User: A phenylalanine on an exposed strand sits in the middle of this site, on the alpha/beta domain of rice deoxyribodipyrimidine photo-lyase.

Target: GPVVYWMLRDQRLADNWALLHAAGLAAASASPLAVAFALFPRPFLLSARRRQLGFLLRGLRRLAADAAARHLPFFLFTGGPAEIPALVRRLGASTLVADFSPLRPVREALDAVVGDLRREAPGVAVHQVDAHNV

Starting 65-residue minibinder: MTKEEAKEIVEQVAKEVAEEAKESGDEDLKIEVVYDSEGHAKAMFTSMNNKAGKEILEKFIKSLQ

Here is the predicted structure of the unmutated complex.
């Protein structure tokens, strides 16, 4: 089944260790790869401001264009992190590769998503990888 | 962010990617926006005119029905 890469931290494809890991898994299993980004609702990003939203928009434009240039399916959701396990189930994905994020609300969302998958789709492998070389 | 802000981001991203694809002449790129019953953007996705992209697109579209 497909490999889904859930991008949590940077909106970039270049020099992205998590993406490289996901691509390696997809290649090894001769499976498709897709990238997913879920917009977090207000309670998760309490510090978000209109200027920060503008930066996010510009980053997402670039990310979507870069994915298109690489012929890499890209999903952008408005419904928040709950869209990720739904996507995994909808695609019949075999693997979820997730970024690491130092932000507590994002870590908590990731834990909830992983918990959901452990209960509802235990056959899905979950890999958490730091997209940064830090 | 609010539902309205998220809708605007999704629609604007989709529009900008479509414009860039047109300028570059990328005929293999397909961009879709999915709306909920209230007319708010729920998701956008890109698909490619290749086997992997078609498979992913078909699975996703079918699952929304």
């Amino acid at each position: 089944g497909p490999v889904v890469y859930w991008m949590l931290r940077d909106q970039r494809l270049a020099d992205n260790w998590a993406l490289l890991h996901a691509a390696g898994l997809a290649a090894a299993s001769a499976s498709p790869l897709a990238v997913a980004f879920a917009l977090f609702p207000r309670p998760f990003l309490l510090s978000a401001r209109r200027r920060q939203l503008g930066f996010l928009l510009r980053g997402l434009r670039r990310l979507a264009a870069d994915a298109a240039a690489r012929h890499l399916p890209f999903f952008l959701f408005t419904g928040g992190p709950a869209e990720i396990p739904a996507l995994v189930r909808r695609l019949g994905a075999s693997t979820l590769v997730a970024d690491f994020s130092p932000l507590r609300p994002v870590r908590e969302a990731l834990d909830a998503v992983v918990g959901d998958l452990r209960r509802e789709a235990p056959g899905v492998a979950v890999h958490q990888v730091d997209a940064h070389n830090v | 962010m609010t539902k309205e802000e998220a809708k605007e981001i999704v629609e604007q991203v989709a529009k900008e990617v479509a414009e860039e694809a047109k300028e570059s002449g990328d005929e293999d790129l397909k961009i879709e926006v999915v709306y909920d019953s209230e007319g708010h953007a729920k998701a956008m996705f890109t698909s490619m005119n290749n086997k992997a992209g078609k498979e992913i697109l078909e699975k996703f579209i079918k699952s929304l029905q």

How do they fit together?

Model: All structures and binding effects here are computed by a model, not measured in a laboratory. The binder's second strand pairs with the target's Phe74 to Thr78. Its first helix lies along target Leu53, Leu57 and Arg61, and its second covers target Phe75, Pro32 and Leu91.

User: What does N49K+G53Q do?

Model: Predicted binding is weaker, so the starting design stays. Binder Asn49, in a loop, has no steady contact, and Gly53, in the second helix, grazes target Pro73. The variant cannot be placed reliably, leaving the cause unclear.

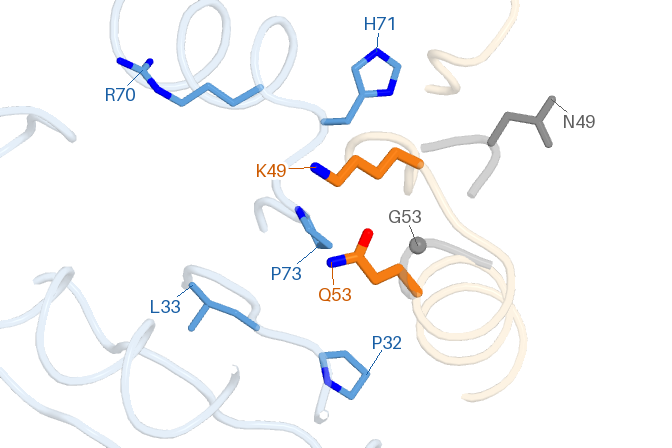
N49K+G53Q, with old side chains gray, new ones orange, and target residues including Pro32, His71 and Pro73 blue. Throughout, dashed lines are the polar contacts of just the one model drawn; the description keeps to bonds found in a majority of the models.

User: And T2Q+K59Q?

Model: Predicted binding is about the same, and neither change is kept. Binder Thr2 brushes target Arg42, while Lys59, in the second helix, rests against target Leu91. Where the glutamines sit is uncertain.

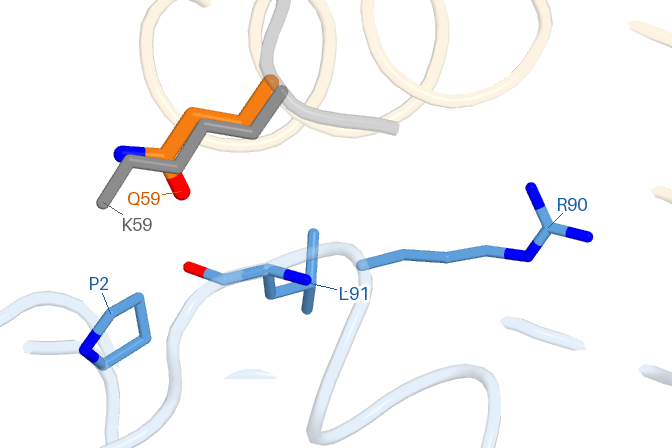
K59Q beside target Pro2, Arg90 and Leu91.

User: What about E5Q+M48L+K59F?

Model: This step weakens predicted binding and is dropped. All three binder residues start with target partners: Glu5 with Leu53, Met48 with Ala68 and His71, and Lys59 with Leu91. No dependable arrangement emerges afterward, and no single change can be blamed.

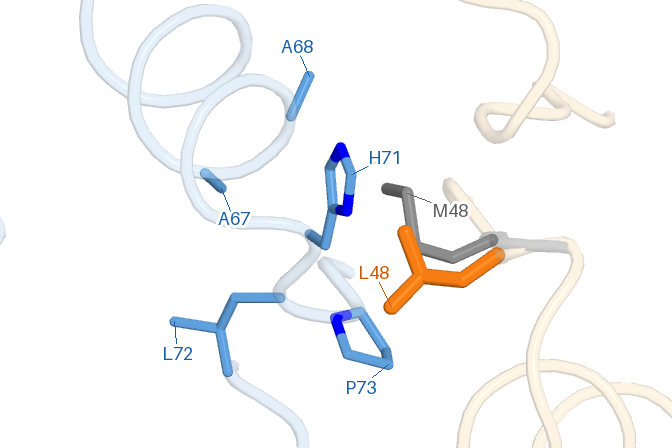
M48L near target Ala68, His71 and Pro73.

User: How does Q12E+E55V fare?

Model: Predicted binding is essentially unchanged, so the starting design remains. Binder position 12, in the first helix, touches target Leu57 as either residue. Binder Val55 meets target Pro32 more fully than glutamate does, but losses elsewhere, including binder Leu29 against target Ala68, may offset that.

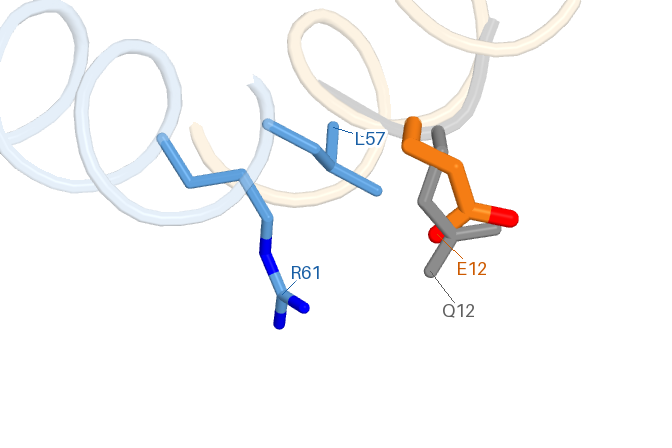
Q12E next to target Leu57 and Arg61.

User: What happens with M44L+K54R+S63A?

Model: The result is weaker predicted binding, and the changes are discarded. Beforehand, binder Met44 pairs with target Leu76, binder Lys54 has no steady partner, and binder Ser63 hydrogen-bonds to target Arg90. Losing the serine hydroxyl could matter, but the new complex is too uncertain to tell.

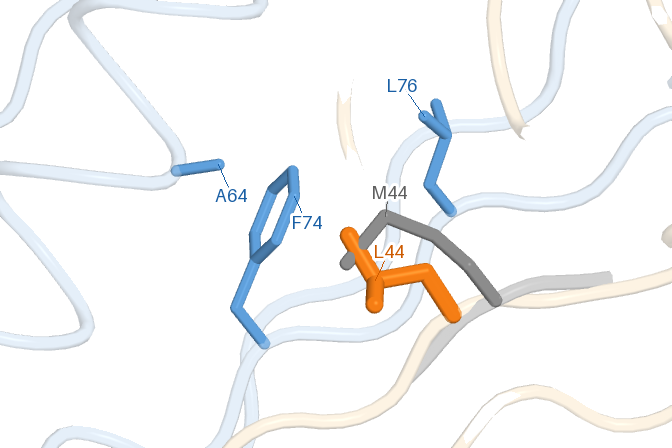
M44L with target Ala64, Phe74 and Leu76.

User: And S47R alone?

Model: Predicted binding is stronger, making this the best design so far. Neither serine nor arginine at this position on the binder's second strand touches the target steadily. Neighboring Met48 gains a contact with target Leu72, so the benefit may be indirect.

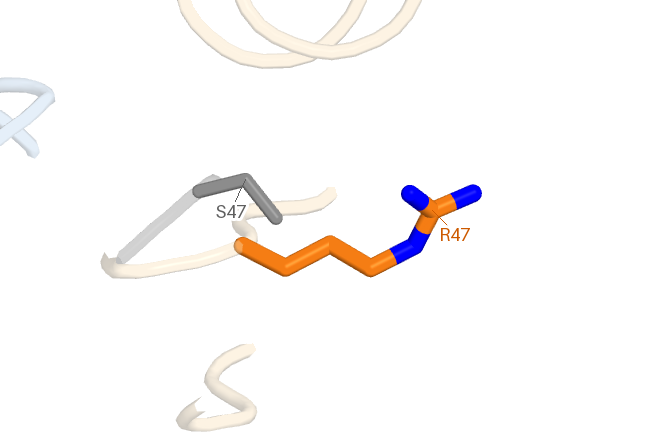
S47R, with no target residue near enough to draw.

User: Building on that, what does H40N+G53Q+L64N do?

Model: It makes predicted binding weaker and is not kept. Binder Gln53 reaches target His71 and Pro73, hydrogen-bonding to the histidine's backbone. Binder position 40 still lacks a steady partner, and position 64 still skims target Arg90. The first helix's contacts shift, with binder Glu5 leaving target Leu53. A new hydrogen bond evidently does not guarantee a gain.

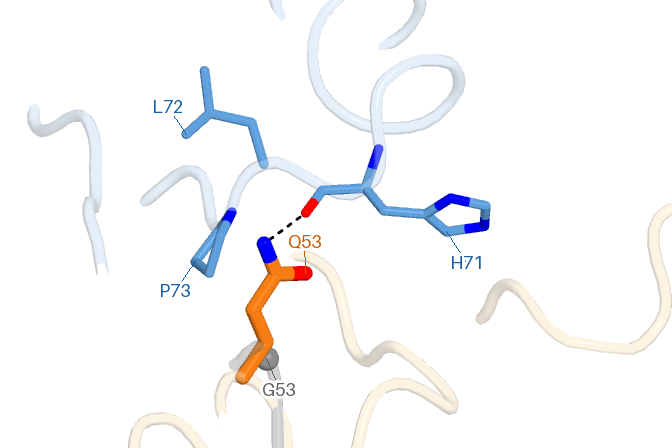
G53Q beside target His71, Leu72 and Pro73.

User: What about just H40N+G53Q?

Model: Predicted binding is level with the best design so far, which stays. Binder Gln53 lies against target Pro73, and binder Asn40 has no lasting contact. The previous step differs only by L64N, implicating that change there. Asparagine may support the end of the binder's second helix less well than leucine.

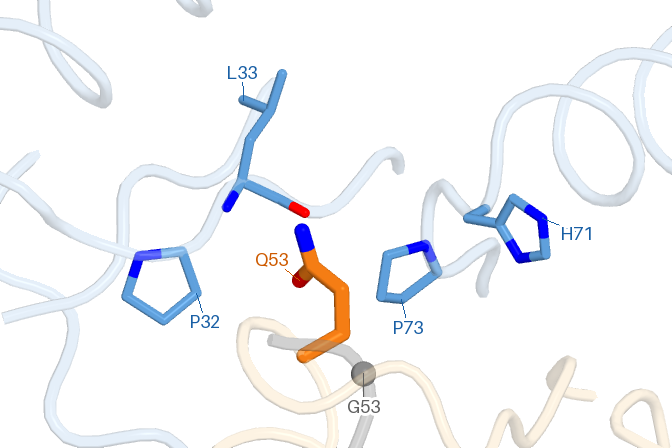
G53Q near target Pro32, His71 and Pro73.

User: What does T46V do?

Model: Predicted binding weakens, so threonine stays. Binder Thr46 pairs backbone to backbone with target Phe74 and makes another hydrogen bond to that residue's backbone. Valine keeps the pairing and presses against target Ala68 and Phe74, but has no hydroxyl. The added nonpolar contact apparently cannot replace that bond.

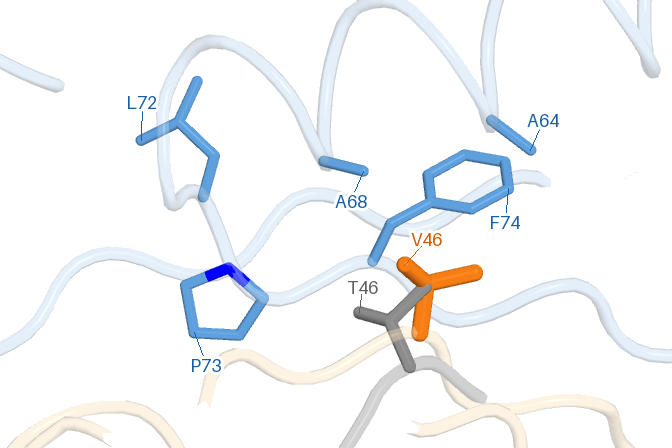
T46V among target Ala68, Pro73 and Phe74.

User: And K59G?

Model: This gives weaker predicted binding and is set aside. Binder Lys59 lays its long side chain against target Leu91, whereas glycine only grazes target Arg90. Binder Ile56 also loses target Pro2. Glycine probably both uncovers the leucine and loosens the helix.

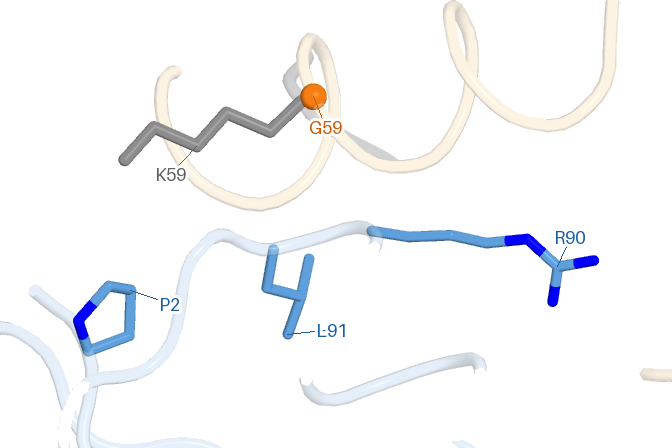
K59G by target Pro2, Arg90 and Leu91.

User: How about K7R+H40N?

Model: Predicted binding strengthens, and both changes join S47R. Binder position 7, in the first helix, only brushes target Thr78 before and after, and position 40, in the second strand, has no steady contact. The contacts do not explain this gain.

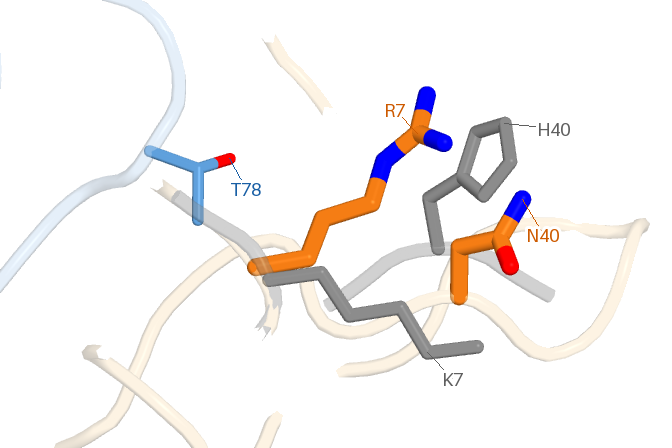
K7R+H40N with target Thr78.

User: What comes of E16Y+I56V?

Model: Predicted binding is much stronger, and this becomes the best design so far. Binder Tyr16 gives up glutamate's salt bridge to target Arg61 but still lies against it and reaches target Ala65. The smaller binder Val56 keeps the target's nonpolar patch around Phe75, losing only Ala34. The ring's broader surface may help, but this step cannot separate the two changes.

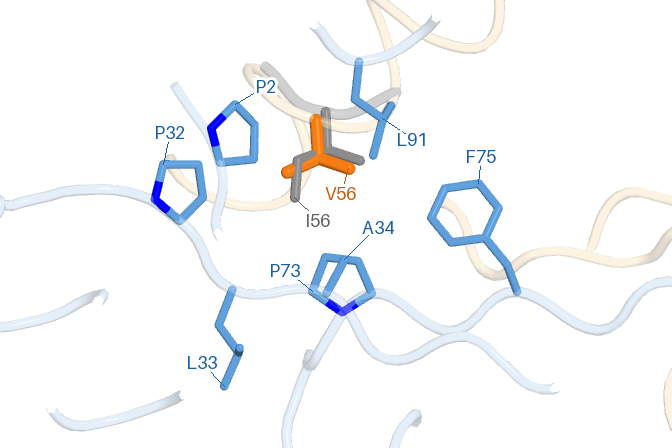
I56V amid target Pro2, Pro32, Ala34, Pro73, Phe75 and Leu91.

User: And M44L+M48W?

Model: Predicted binding holds about steady, so neither is adopted. Binder Leu44 keeps the backbone pairing with target Leu76 while its side chain meets target Phe74. Binder Trp48 adds target Ala68 to methionine's contacts with His71, Leu72 and Pro73. Losses elsewhere, such as binder Ala6 and Ile9 leaving target Leu39, may cancel any benefit.

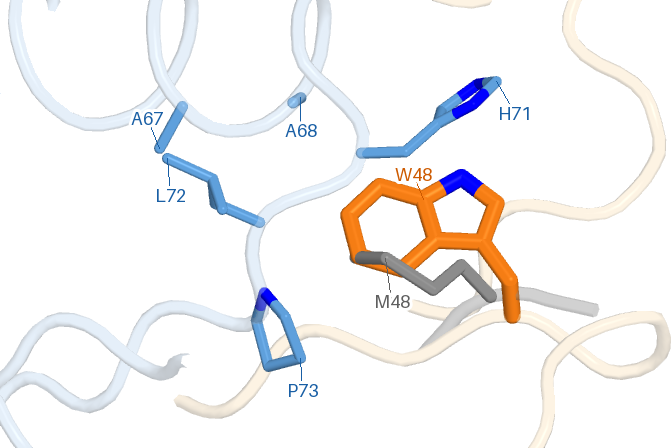
M48W against target Ala68, His71, Leu72 and Pro73.

User: What does Y16E+M44L+V56I do?

Model: Predicted binding is stronger, and the changes are kept. Binder Glu16 regains its salt bridge to target Arg61, now joined by binder Glu20, and Ile56 touches the same target residues as valine. Binder Leu44 leaves target Leu76 for Pro73 and Phe75 as the strand pairing slips by one residue. Binder Ala41, Ala43 and Phe45 now pair with target Thr78, Leu76 and Phe74.

Two changes are reversions, so M44L alone separates this design from the one kept at K7R+H40N. Leucine helps in this setting, possibly through the shifted pairing, though its earlier combinations bring no gain.

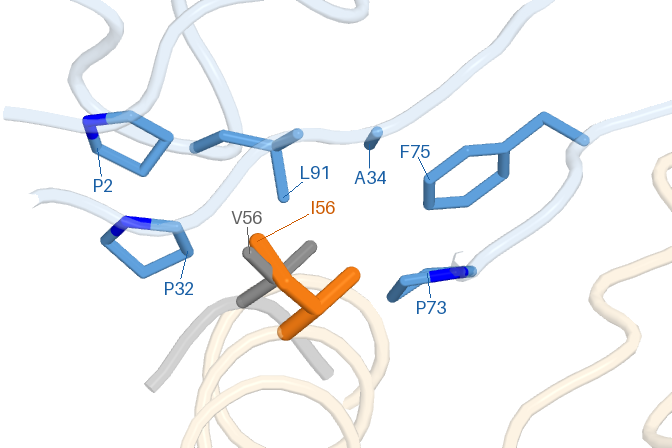
V56I within reach of target Pro2, Pro32, Pro73, Phe75 and Leu91.

User: Which design is best overall?

Model: The one carrying K7R+H40N+M44L+S47R. Its predicted binding is much stronger than the starting design's, and its interface is modelled with confidence.

Its sequence: MTKEEAREIVEQVAKEVAEEAKESGDEDLKIEVVYDSEGNAKALFTRMNNKAGKEILEKFIKSLQ

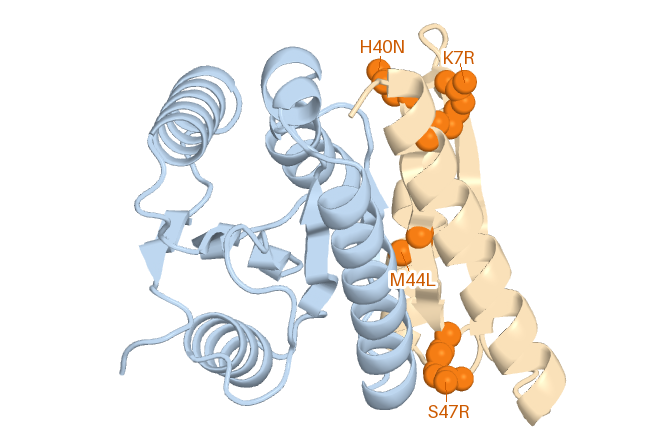
The whole final complex, with the target pale blue, the binder pale orange and changed side chains as orange spheres.

User: What does this target want from a binder?

Model: The predictions favor a strand paired along target Phe74 to Thr78, with nonpolar binder Leu44 and Phe45 over target Phe75 and Phe74. Binder Arg47 is favored too, and ends up hydrogen-bonding to the backbone of target Ala68.

On the first helix, they favor nonpolar Ile9, Val10 and Val13 against the target's leucines, and a partner for target Arg61 at position 16, either glutamate or, alongside Val56, tyrosine. On the second, they favor a branched nonpolar residue at 56 and aromatic Phe60 over target Phe75, a long side chain at 59 against target Leu91, and Ser63 by target Arg90.

They disfavor binder Gly59, probably Asn64, and, in the original strand pairing, losing the hydroxyl of binder Thr46. Extra contacts from larger side chains at binder positions 48 and 53 bring no predicted gain in the combinations tried.